The binder covers a surface of strands, loops and a short helix on an SH3 domain-containing protein from the fungal order Pleosporales. It is a 122-residue nanobody, numbered sequentially along the chain rather than by an antibody scheme. All structures and binding outcomes here are computed predictions, not assay measurements.

Target sequence: MSNTPRRPRLQPRPIRVKAIHAFSAQRSSELSLSPGDEIVVCEINEIGWTFGRCLANGRSGWFPITYTEDVGVEMTLERL

Starting nanobody: QVQLVESGGGSAQPGGSLRLSCAVSGSISIILRMGWFRQAPGKQRELVARIRNLDDSTNYADSVKGRFTISRDNGWNTVYLQSNSLKPEDSAVYYCNVRVVLSGTPGIDYYWGQGTQVTVSS

The predicted pose of the binder on its target:
């Protein structure tokens, strides 16, 4: 809690992203990504660090949003 | 908070070219992706082309591959669509779209331009 820049919170609509590039956590608060990992986003700060939970392994942490692409509901809304 | 202004639409003959531009401004921390969509009367809006910030990778609709090229300026302030070898079926309203991380009030959101008409005579 005290080591996290921000408390996780849910977005108004669920946001799901998929990693498109590997990211190696350098701190225990960070989430390592492998390409293809799907993450449920809980919160994003204004510089693009994002807190979420990896669906494959249940781990949570901060990662850079630019290493991911949106999936699911947001992709559908983009088409409309 | 975020404004998108399309330009460069108009009329063309079959085989002609148009270059569309979309200027993006506002309270943006990161542009994640920019793209172009189009909608003809009575049809659903469809993706034409998009470009990603991470690696400049692109995606194109099959119907425009080899004819259209998406690009951006160095600062991610403007996205372009170079539309060559135009066909009557390319006639539509073209919309730019961006996915962004907002500054000031953190969040991920999508913004749409108002559209620019492209008309290719038959």
């Amino acid at each position: 809690m005290s080591n996290t820049p921000r408390r996780p919170r849910l977005q108004p609509r669920p946001i799901r992203v998929k990693a498109i590039h590997a990211f190696s956590a350098q701190r225990s608060s960070e989430l390592s990504l492998s390409p293809g990992d799907e993450i449920v986003v809980c919160e994003i700060n204004e510089i693009g660090w994002t807190f979420g939970r990896c669906l494959a392994n249940g781990r949570s942490g901060w990662f850079p949003i630019t290493y991911t692409e949106d999936v699911g509901v947001e992709m559908t809304l983009e088409r409309l | 908070q975020v404004q998108l202004v399309e330009s460069g639409g108009g009329s063309a003959q079959p085989g002609g070219s148009l270059r569309l531009s979309c200027a993006v401004s506002g309270s943006i921390s990161i542009i994640l992706r920019m793209g172009w969509f189009r909608q003809a009367p009575g049809k659903q809006r469809e993706l034409v082309a998009r470009i990603r910030n991470l690696d400049d990778s692109t995606n194109y609709a099959d119907s425009v591959k080899g004819r259209f090229t998406i690009s951006r300026d160095n600062g991610w302030n403007t996205v372009y669509l170079q539309s060559n070898s135009l066909k009557p079926e390319d006639s539509a309203v073209y919309y730019c779209n961006v996915r962004v991380v907002l500054s000031g009030t953190p969040g991920i959101d999508y913004y749409w331009g108002q559209g620019t008409q492209v008309t290719v005579s038959s």

Each candidate is made from the reference, the best design so far, and compared with it. Mutations are always in the binder. The first reference is the starting nanobody, which cannot be placed reliably on the target.

## Candidate 1

Arg33His + Asn97Gly removes a positive charge from CDR1 and a polar side chain from the base of CDR3. Neither original residue has known contacts. If these mutations were made, binding would probably be compromised. The position of the binder stays uncertain, so contacts offer no explanation.

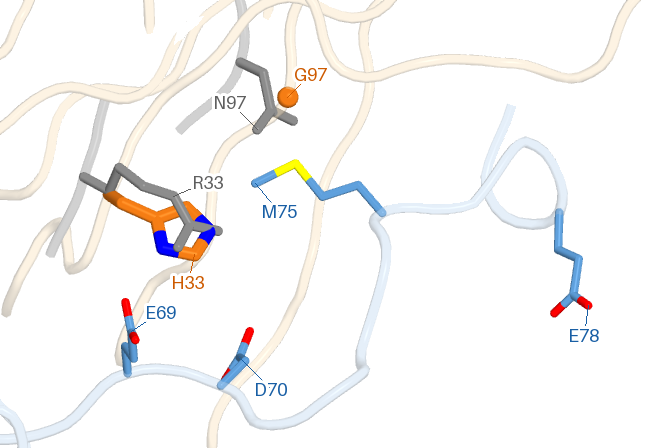
Arg33His + Asn97Gly with target Glu69, Asp70, Met75 and Glu78, showing old side chains in gray, new ones in orange and target residues in blue. In every panel, a dashed line is a polar contact in that particular model; some don't hold up in repeat predictions, and the text doesn't count them.

## Candidate 2

Arg52Ile + Leu102Met + Tyr110Asn changes one residue in CDR2 and two in CDR3, none with an established partner. Relative to the reference, the set weakens the predicted association. No dependable pose emerges, and the three effects cannot be separated.

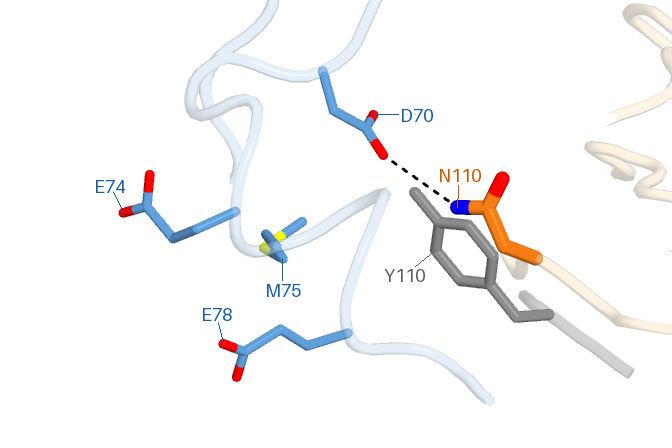
Tyr110Asn with target Asp70, Glu74, Met75 and Glu78.

## Candidate 3

Arg33Val puts a short hydrophobic side chain in place of the CDR1 arginine, whose contacts are still unknown. It leaves the nanobody a weaker predicted binder. The pose remains unresolved, but this lone mutation suggests that the arginine's length or charge is useful.

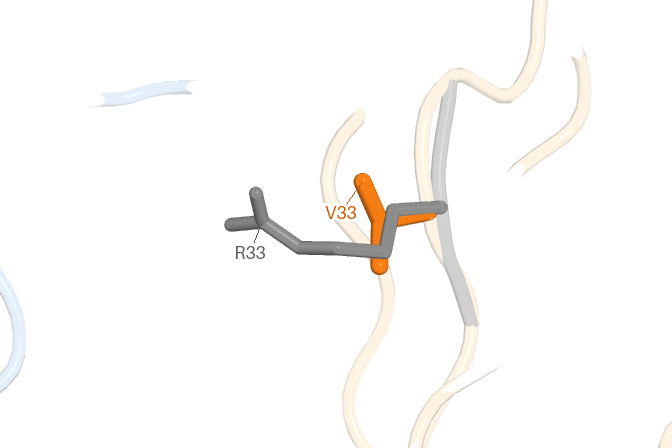
Arg33Val, with the old binder laid onto the new pose and no target residue close enough to draw.

## Candidate 4

Ser57Arg + Gly107Thr adds a positive charge to CDR2 and a branched side chain to CDR3, at positions with no assignable contacts. If tested, the pair is expected to come out ahead of the reference, and it is carried forward.

The binder now has a credible pose. Its Thr107 grazes target Ile44, while Arg57 has no consistent partner. Such sparse contacts hardly explain the gain, which might reflect a stiffer CDR3 or attraction to the target's acidic residues.

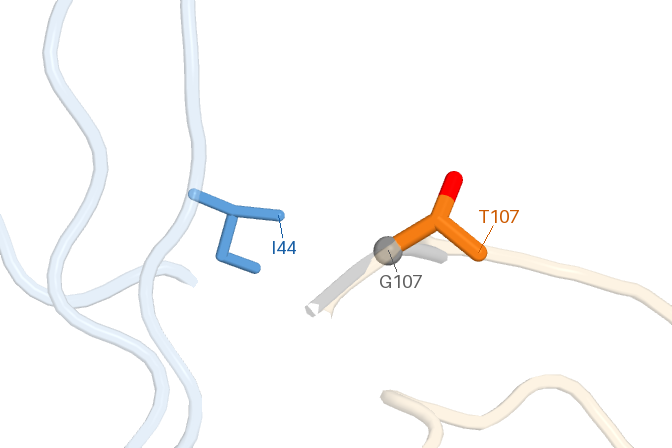
Gly107Thr with target Ile44.

## Candidate 5

Leu32Pro + Arg99Lys replaces the CDR1 leucine resting on target Ile65 and the CDR3 arginine lying against target Asp70. Introduced into this binder, the pair is a large predicted setback. The model can no longer settle on a pose. Proline may distort CDR1, and lysine keeps the charge but lacks arginine's reach and flat, hydrogen-bonding tip. Either could be responsible.

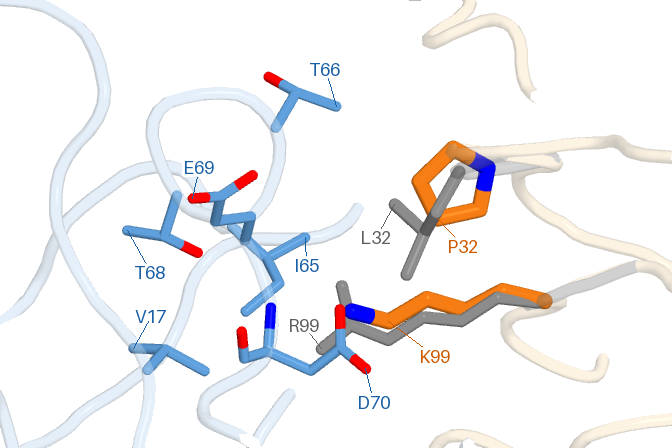
Leu32Pro + Arg99Lys laid onto the earlier pose, with target Ile65, Thr66, Glu69 and Asp70.

## Candidate 6

Ser29Arg + Leu54Phe enlarges two side chains. Ser29 in CDR1 hydrogen-bonds to the backbone of target Glu46, and Leu54 in CDR2 nestles among target Ile20, His21, Thr66 and Tyr67. With both mutations, binding would probably suffer. The placement becomes unreliable, perhaps because phenylalanine fits the leucine's site poorly or because the serine's hydrogen bond is lost.

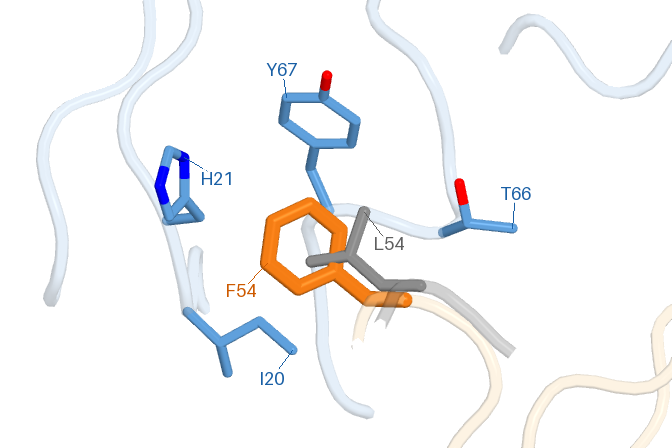
Leu54Phe with target Ile20, His21, Thr66 and Tyr67.

## Candidate 7

Leu32Gln + Arg33Ser + Gly104Phe alters three contact residues. Leu32 meets target Ile65, Arg33 forms a salt bridge with target Asp70, and Gly104 in CDR3 makes a backbone hydrogen bond to target Glu46. The predicted association is much weaker than the reference's. No trustworthy pose survives. Making a hydrophobic contact polar, removing a charge and crowding a glycine site are all plausible causes.

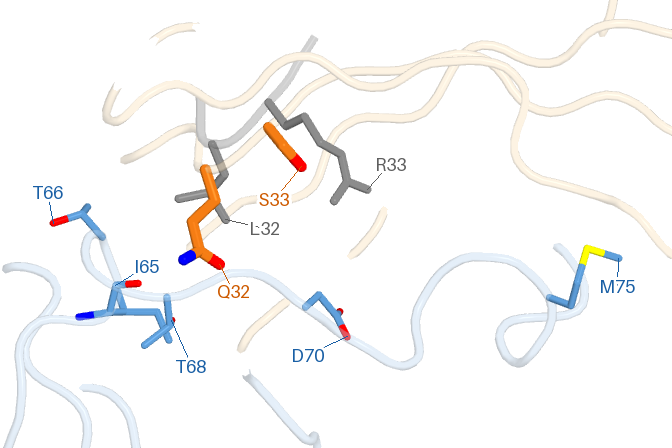
Leu32Gln + Arg33Ser with target Ile65, Thr66, Thr68, Asp70 and Met75.

## Candidate 8

Arg52Trp puts a large aromatic ring in CDR2, where the arginine leans on target Ile20. It makes the nanobody a much stronger predicted binder and joins the reference.

The pose shifts. Trp52 keeps the Ile20 contact and adds a hydrogen bond to target Glu69. Binder Arg57 now lies against target Ile20 and hydrogen-bonds to the backbones of Ile20 and Thr76. Tryptophan likely suits this mixed site by combining a broad nonpolar face with a hydrogen-bond donor, though part of the gain may come from reseating CDR2.

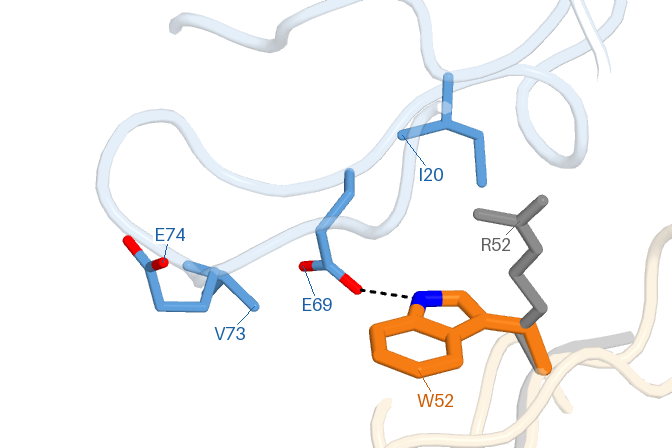
Arg52Trp, with the old binder laid onto the new pose, and target Ile20, Glu69, Val73 and Glu74.

## Candidate 9

Val100Ala trims a CDR3 residue that has no persistent contact with the target. If tested, it should fall behind the reference in predicted binding. Alanine makes no lasting contact either, so the interface does not explain the loss. Valine may help hold the loop in shape.

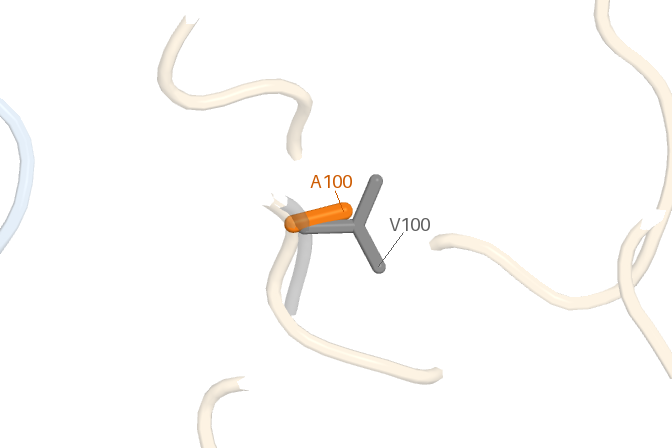
Val100Ala, with no target residue close enough to draw.

## Candidate 10

Gly104Ser + Pro106Arg + Tyr111Gly reworks CDR3. Pro106 sits against target Ile44, Asn45 and Glu46, while Gly104 and Tyr111 have no regular partners in the current pose. Together the mutations are a predicted improvement, and all three are kept.

Arg106 retains the proline's contacts and adds a salt bridge to Glu46, while Ser104 and Gly111 remain unengaged. The pose shifts again, bringing binder Ile30 onto target Thr66 and binder Val101 onto target Ile44, and Arg57 loses its bond to target Thr76. The new salt bridge is an attractive explanation, but no candidate isolates it.

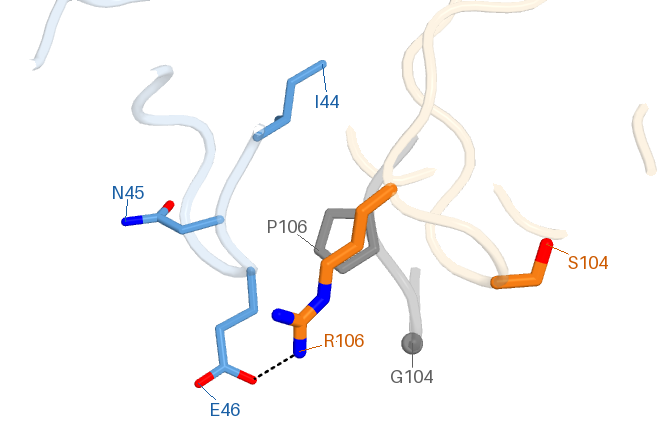
Gly104Ser + Pro106Arg with target Ile44, Asn45 and Glu46.

## Candidate 11

Arg33His + Arg50Lys + Asn59Phe changes CDR1 and CDR2. Arg33 now forms salt bridges with target Glu69 and Asp70. Arg50 only brushes target Val73, Glu74 and Leu77, as Asn59 does Glu74, Thr76 and Leu77. Were these mutations made, binding would probably be severely compromised.

His33 manages only a hydrogen bond to Glu69, Lys50 gains a salt bridge to that same residue, and Phe59 finds no stable partner. The lysine apparently cannot make up for what is lost, most plausibly Arg33's hold on the acidic pair.

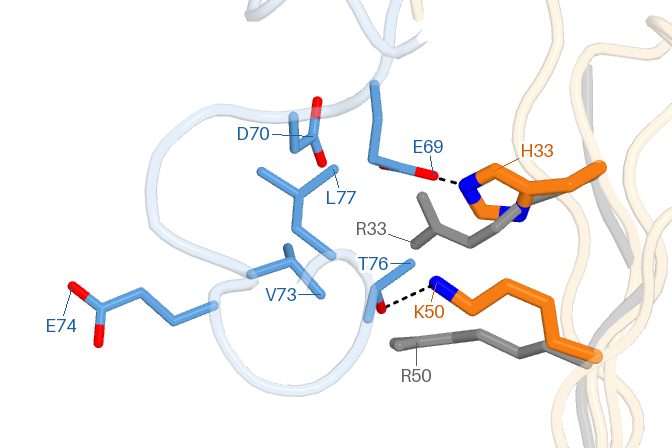
Arg33His + Arg50Lys with target Glu69, Asp70, Val73, Glu74, Thr76 and Leu77.

## Candidate 12

Trp52Tyr + Leu54Ile makes two conservative changes in CDR2. Trp52 hydrogen-bonds to target Glu69 and now rests on Met75, while Leu54 contacts target Ile20, His21, Thr66 and Tyr67. Relative to the reference, the pair weakens the modelled association.

Tyr52 keeps the hydrogen bond but lies against Ile20 and Glu69 instead of Met75. Ile54 reaches only His21 and Tyr67. Binder Arg99 gains a hydrogen bond to the backbone of target Thr68, yet poorer nonpolar fit in CDR2 seems to outweigh it.

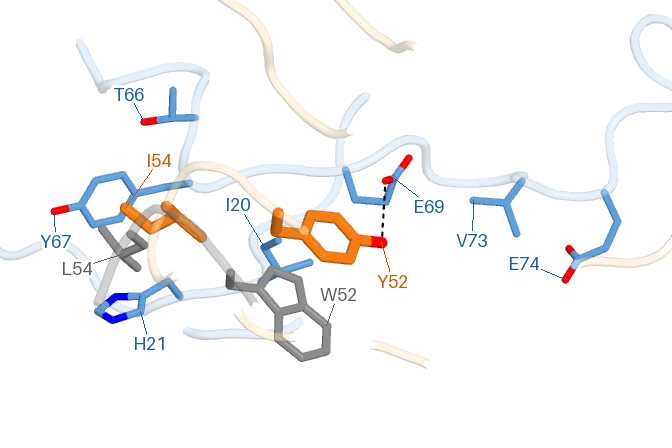
Trp52Tyr + Leu54Ile with target Ile20, His21, Thr66, Tyr67 and Glu69.

## Candidate 13

Arg33Ile + Trp52Met replaces the arginine bridging target Glu69 and Asp70 and the tryptophan touching Glu69 and Met75. This leaves a far weaker predicted binder, with no well-defined pose. Neither new side chain can donate a hydrogen bond, so the acidic pair probably loses partners in both CDR1 and CDR2.

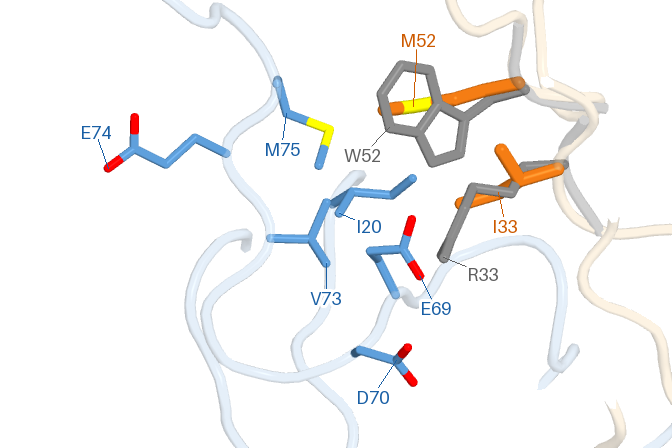
Arg33Ile + Trp52Met laid onto the earlier pose, with target Ile20, Glu69, Asp70 and Met75.

## Candidate 14

Leu32Val + Trp52Arg + Leu54Ile swaps both leucines for β-branched residues and restores the original Arg52. Leu32 covers target Ile65 and Thr66, Trp52 engages Glu69 and Met75, and Leu54 spans Ile20, His21, Thr66 and Tyr67. If tested, this candidate is expected to finish far behind the reference.

In a shifted pose, Val32 keeps only Ile65, and Ile54 only His21 and Tyr67. Arg52 touches Ile20 and forms a salt bridge with Glu69, while binder Ser29 and Asn53 pick up target Ile47 and Thr66, respectively. As candidate 8 also suggests, charge at position 52 seems a poor substitute for the tryptophan ring, and the reduced packing at 32 and 54 may add to the loss.

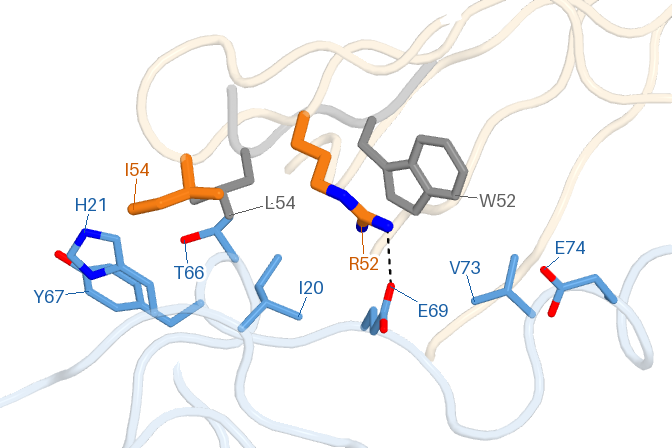
Trp52Arg + Leu54Ile with target Ile20, His21, Thr66, Tyr67 and Glu69.

## Candidate 15

Leu32Ser + Arg99Lys + Tyr110Phe changes the leucine on target Ile65 and Thr66, the arginine now salt-bridged to Glu69 and Asp70, and the tyrosine that abuts and hydrogen-bonds to Asp70. In this binder, the set is a major predicted setback. The pose becomes indeterminate. Serine offers little hydrophobic surface, lysine may span the acids less well, and phenylalanine lacks the hydroxyl, but their shares in the loss are unknown.

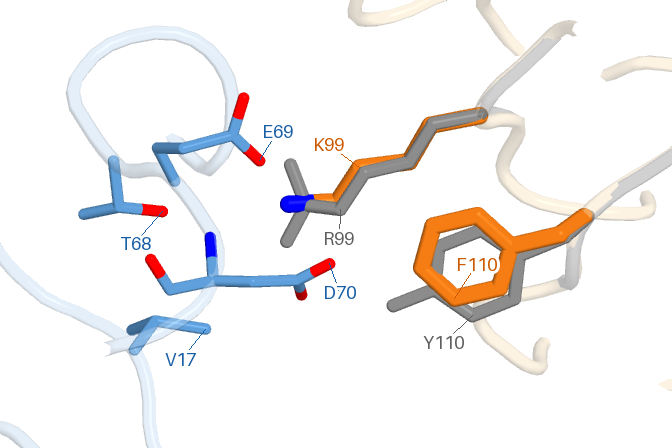
Arg99Lys + Tyr110Phe laid onto the earlier pose, with target Val17, Thr68, Glu69 and Asp70.

## Candidate 16

Arg33Asn substitutes a short, neutral amide for the arginine paired with target Glu69 and Asp70. If it were made, binding would probably be greatly impaired.

Asn33 makes no sustained contact, and binder Arg99 also loses its salt bridge to Glu69. This single mutation shows that polarity alone is not enough in the model. Arg33 likely supplies both reach and charge, and helps support the neighboring salt bridge.

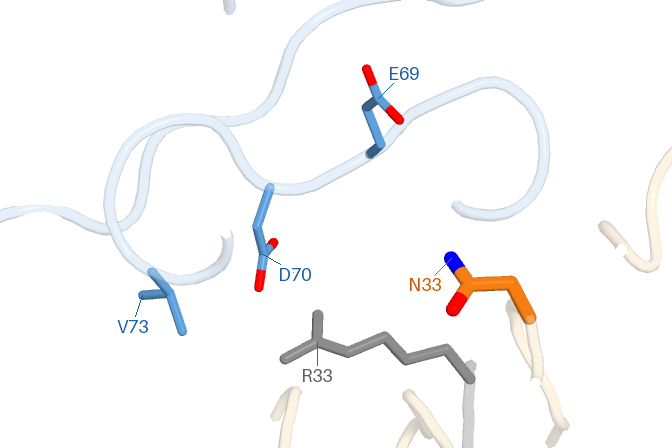
Arg33Asn with target Glu69, Asp70 and Val73.

## Candidate 17

Arg33Tyr + Val101Asp replaces the arginine at target Glu69 and Asp70, along with the CDR3 valine resting on target Ile44. Against the reference, the predicted association is sharply weakened, and the binder cannot be placed with assurance. Tyrosine brings bulk without positive charge, while aspartate would put a negative charge against a hydrophobic residue. Both may contribute.

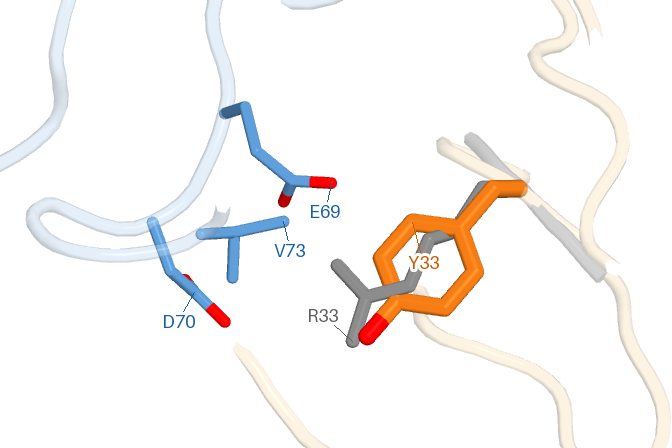
Arg33Tyr laid onto the earlier pose, with target Glu69, Asp70 and Val73.

## The resulting design

The best design is candidate 10, which carries Arg52Trp + Ser57Arg + Gly104Ser + Pro106Arg + Gly107Thr + Tyr111Gly. It is predicted to bind far better than the starting nanobody, although the modelled interface is only moderately certain.

Final sequence: QVQLVESGGGSAQPGGSLRLSCAVSGSISIILRMGWFRQAPGKQRELVARIWNLDDRTNYADSVKGRFTISRDNGWNTVYLQSNSLKPEDSAVYYCNVRVVLSSTRTIDYGWGQGTQVTVSS

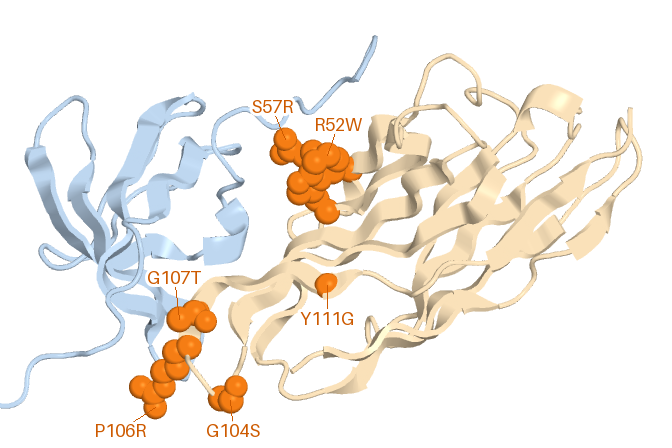
The final complex, with the target in pale blue, the binder in pale orange and side chains that differ from the start as orange spheres.

## What this target wants

The predictions favor arginines facing the target's acidic loop residues Glu69 and Asp70. Binder Arg33 has the clearest support, since every candidate replacing it does worse, including two single mutations. Arg99 shares those salt bridges and Tyr110 hydrogen-bonds to Asp70, though neither is changed alone.

In CDR2, the predictions favor tryptophan at 52, which bonds to target Glu69 and covers Met75. They also favor leucine at 54, against target Ile20, His21, Thr66 and Tyr67, and at 32 in CDR1, against Ile65 and Thr66. The evidence for both leucines comes from combined mutations.

Around these, binder Ile30 meets target Thr66, Arg57 bonds to the backbone of Ile20, and Val101 and Ile108 give Ile44 nonpolar cover. Arg106 suits the adjacent stretch, lying along target Ile44 and Asn45 and pairing with Glu46.

The predictions argue against neutral or shorter residues at 33, against smaller or polar residues at the hydrophobic contacts, and against trimming Val100 despite its lack of a target partner. Even conservative swaps such as arginine to lysine or leucine to isoleucine deserve caution, as they appear only in candidates predicted to bind less well.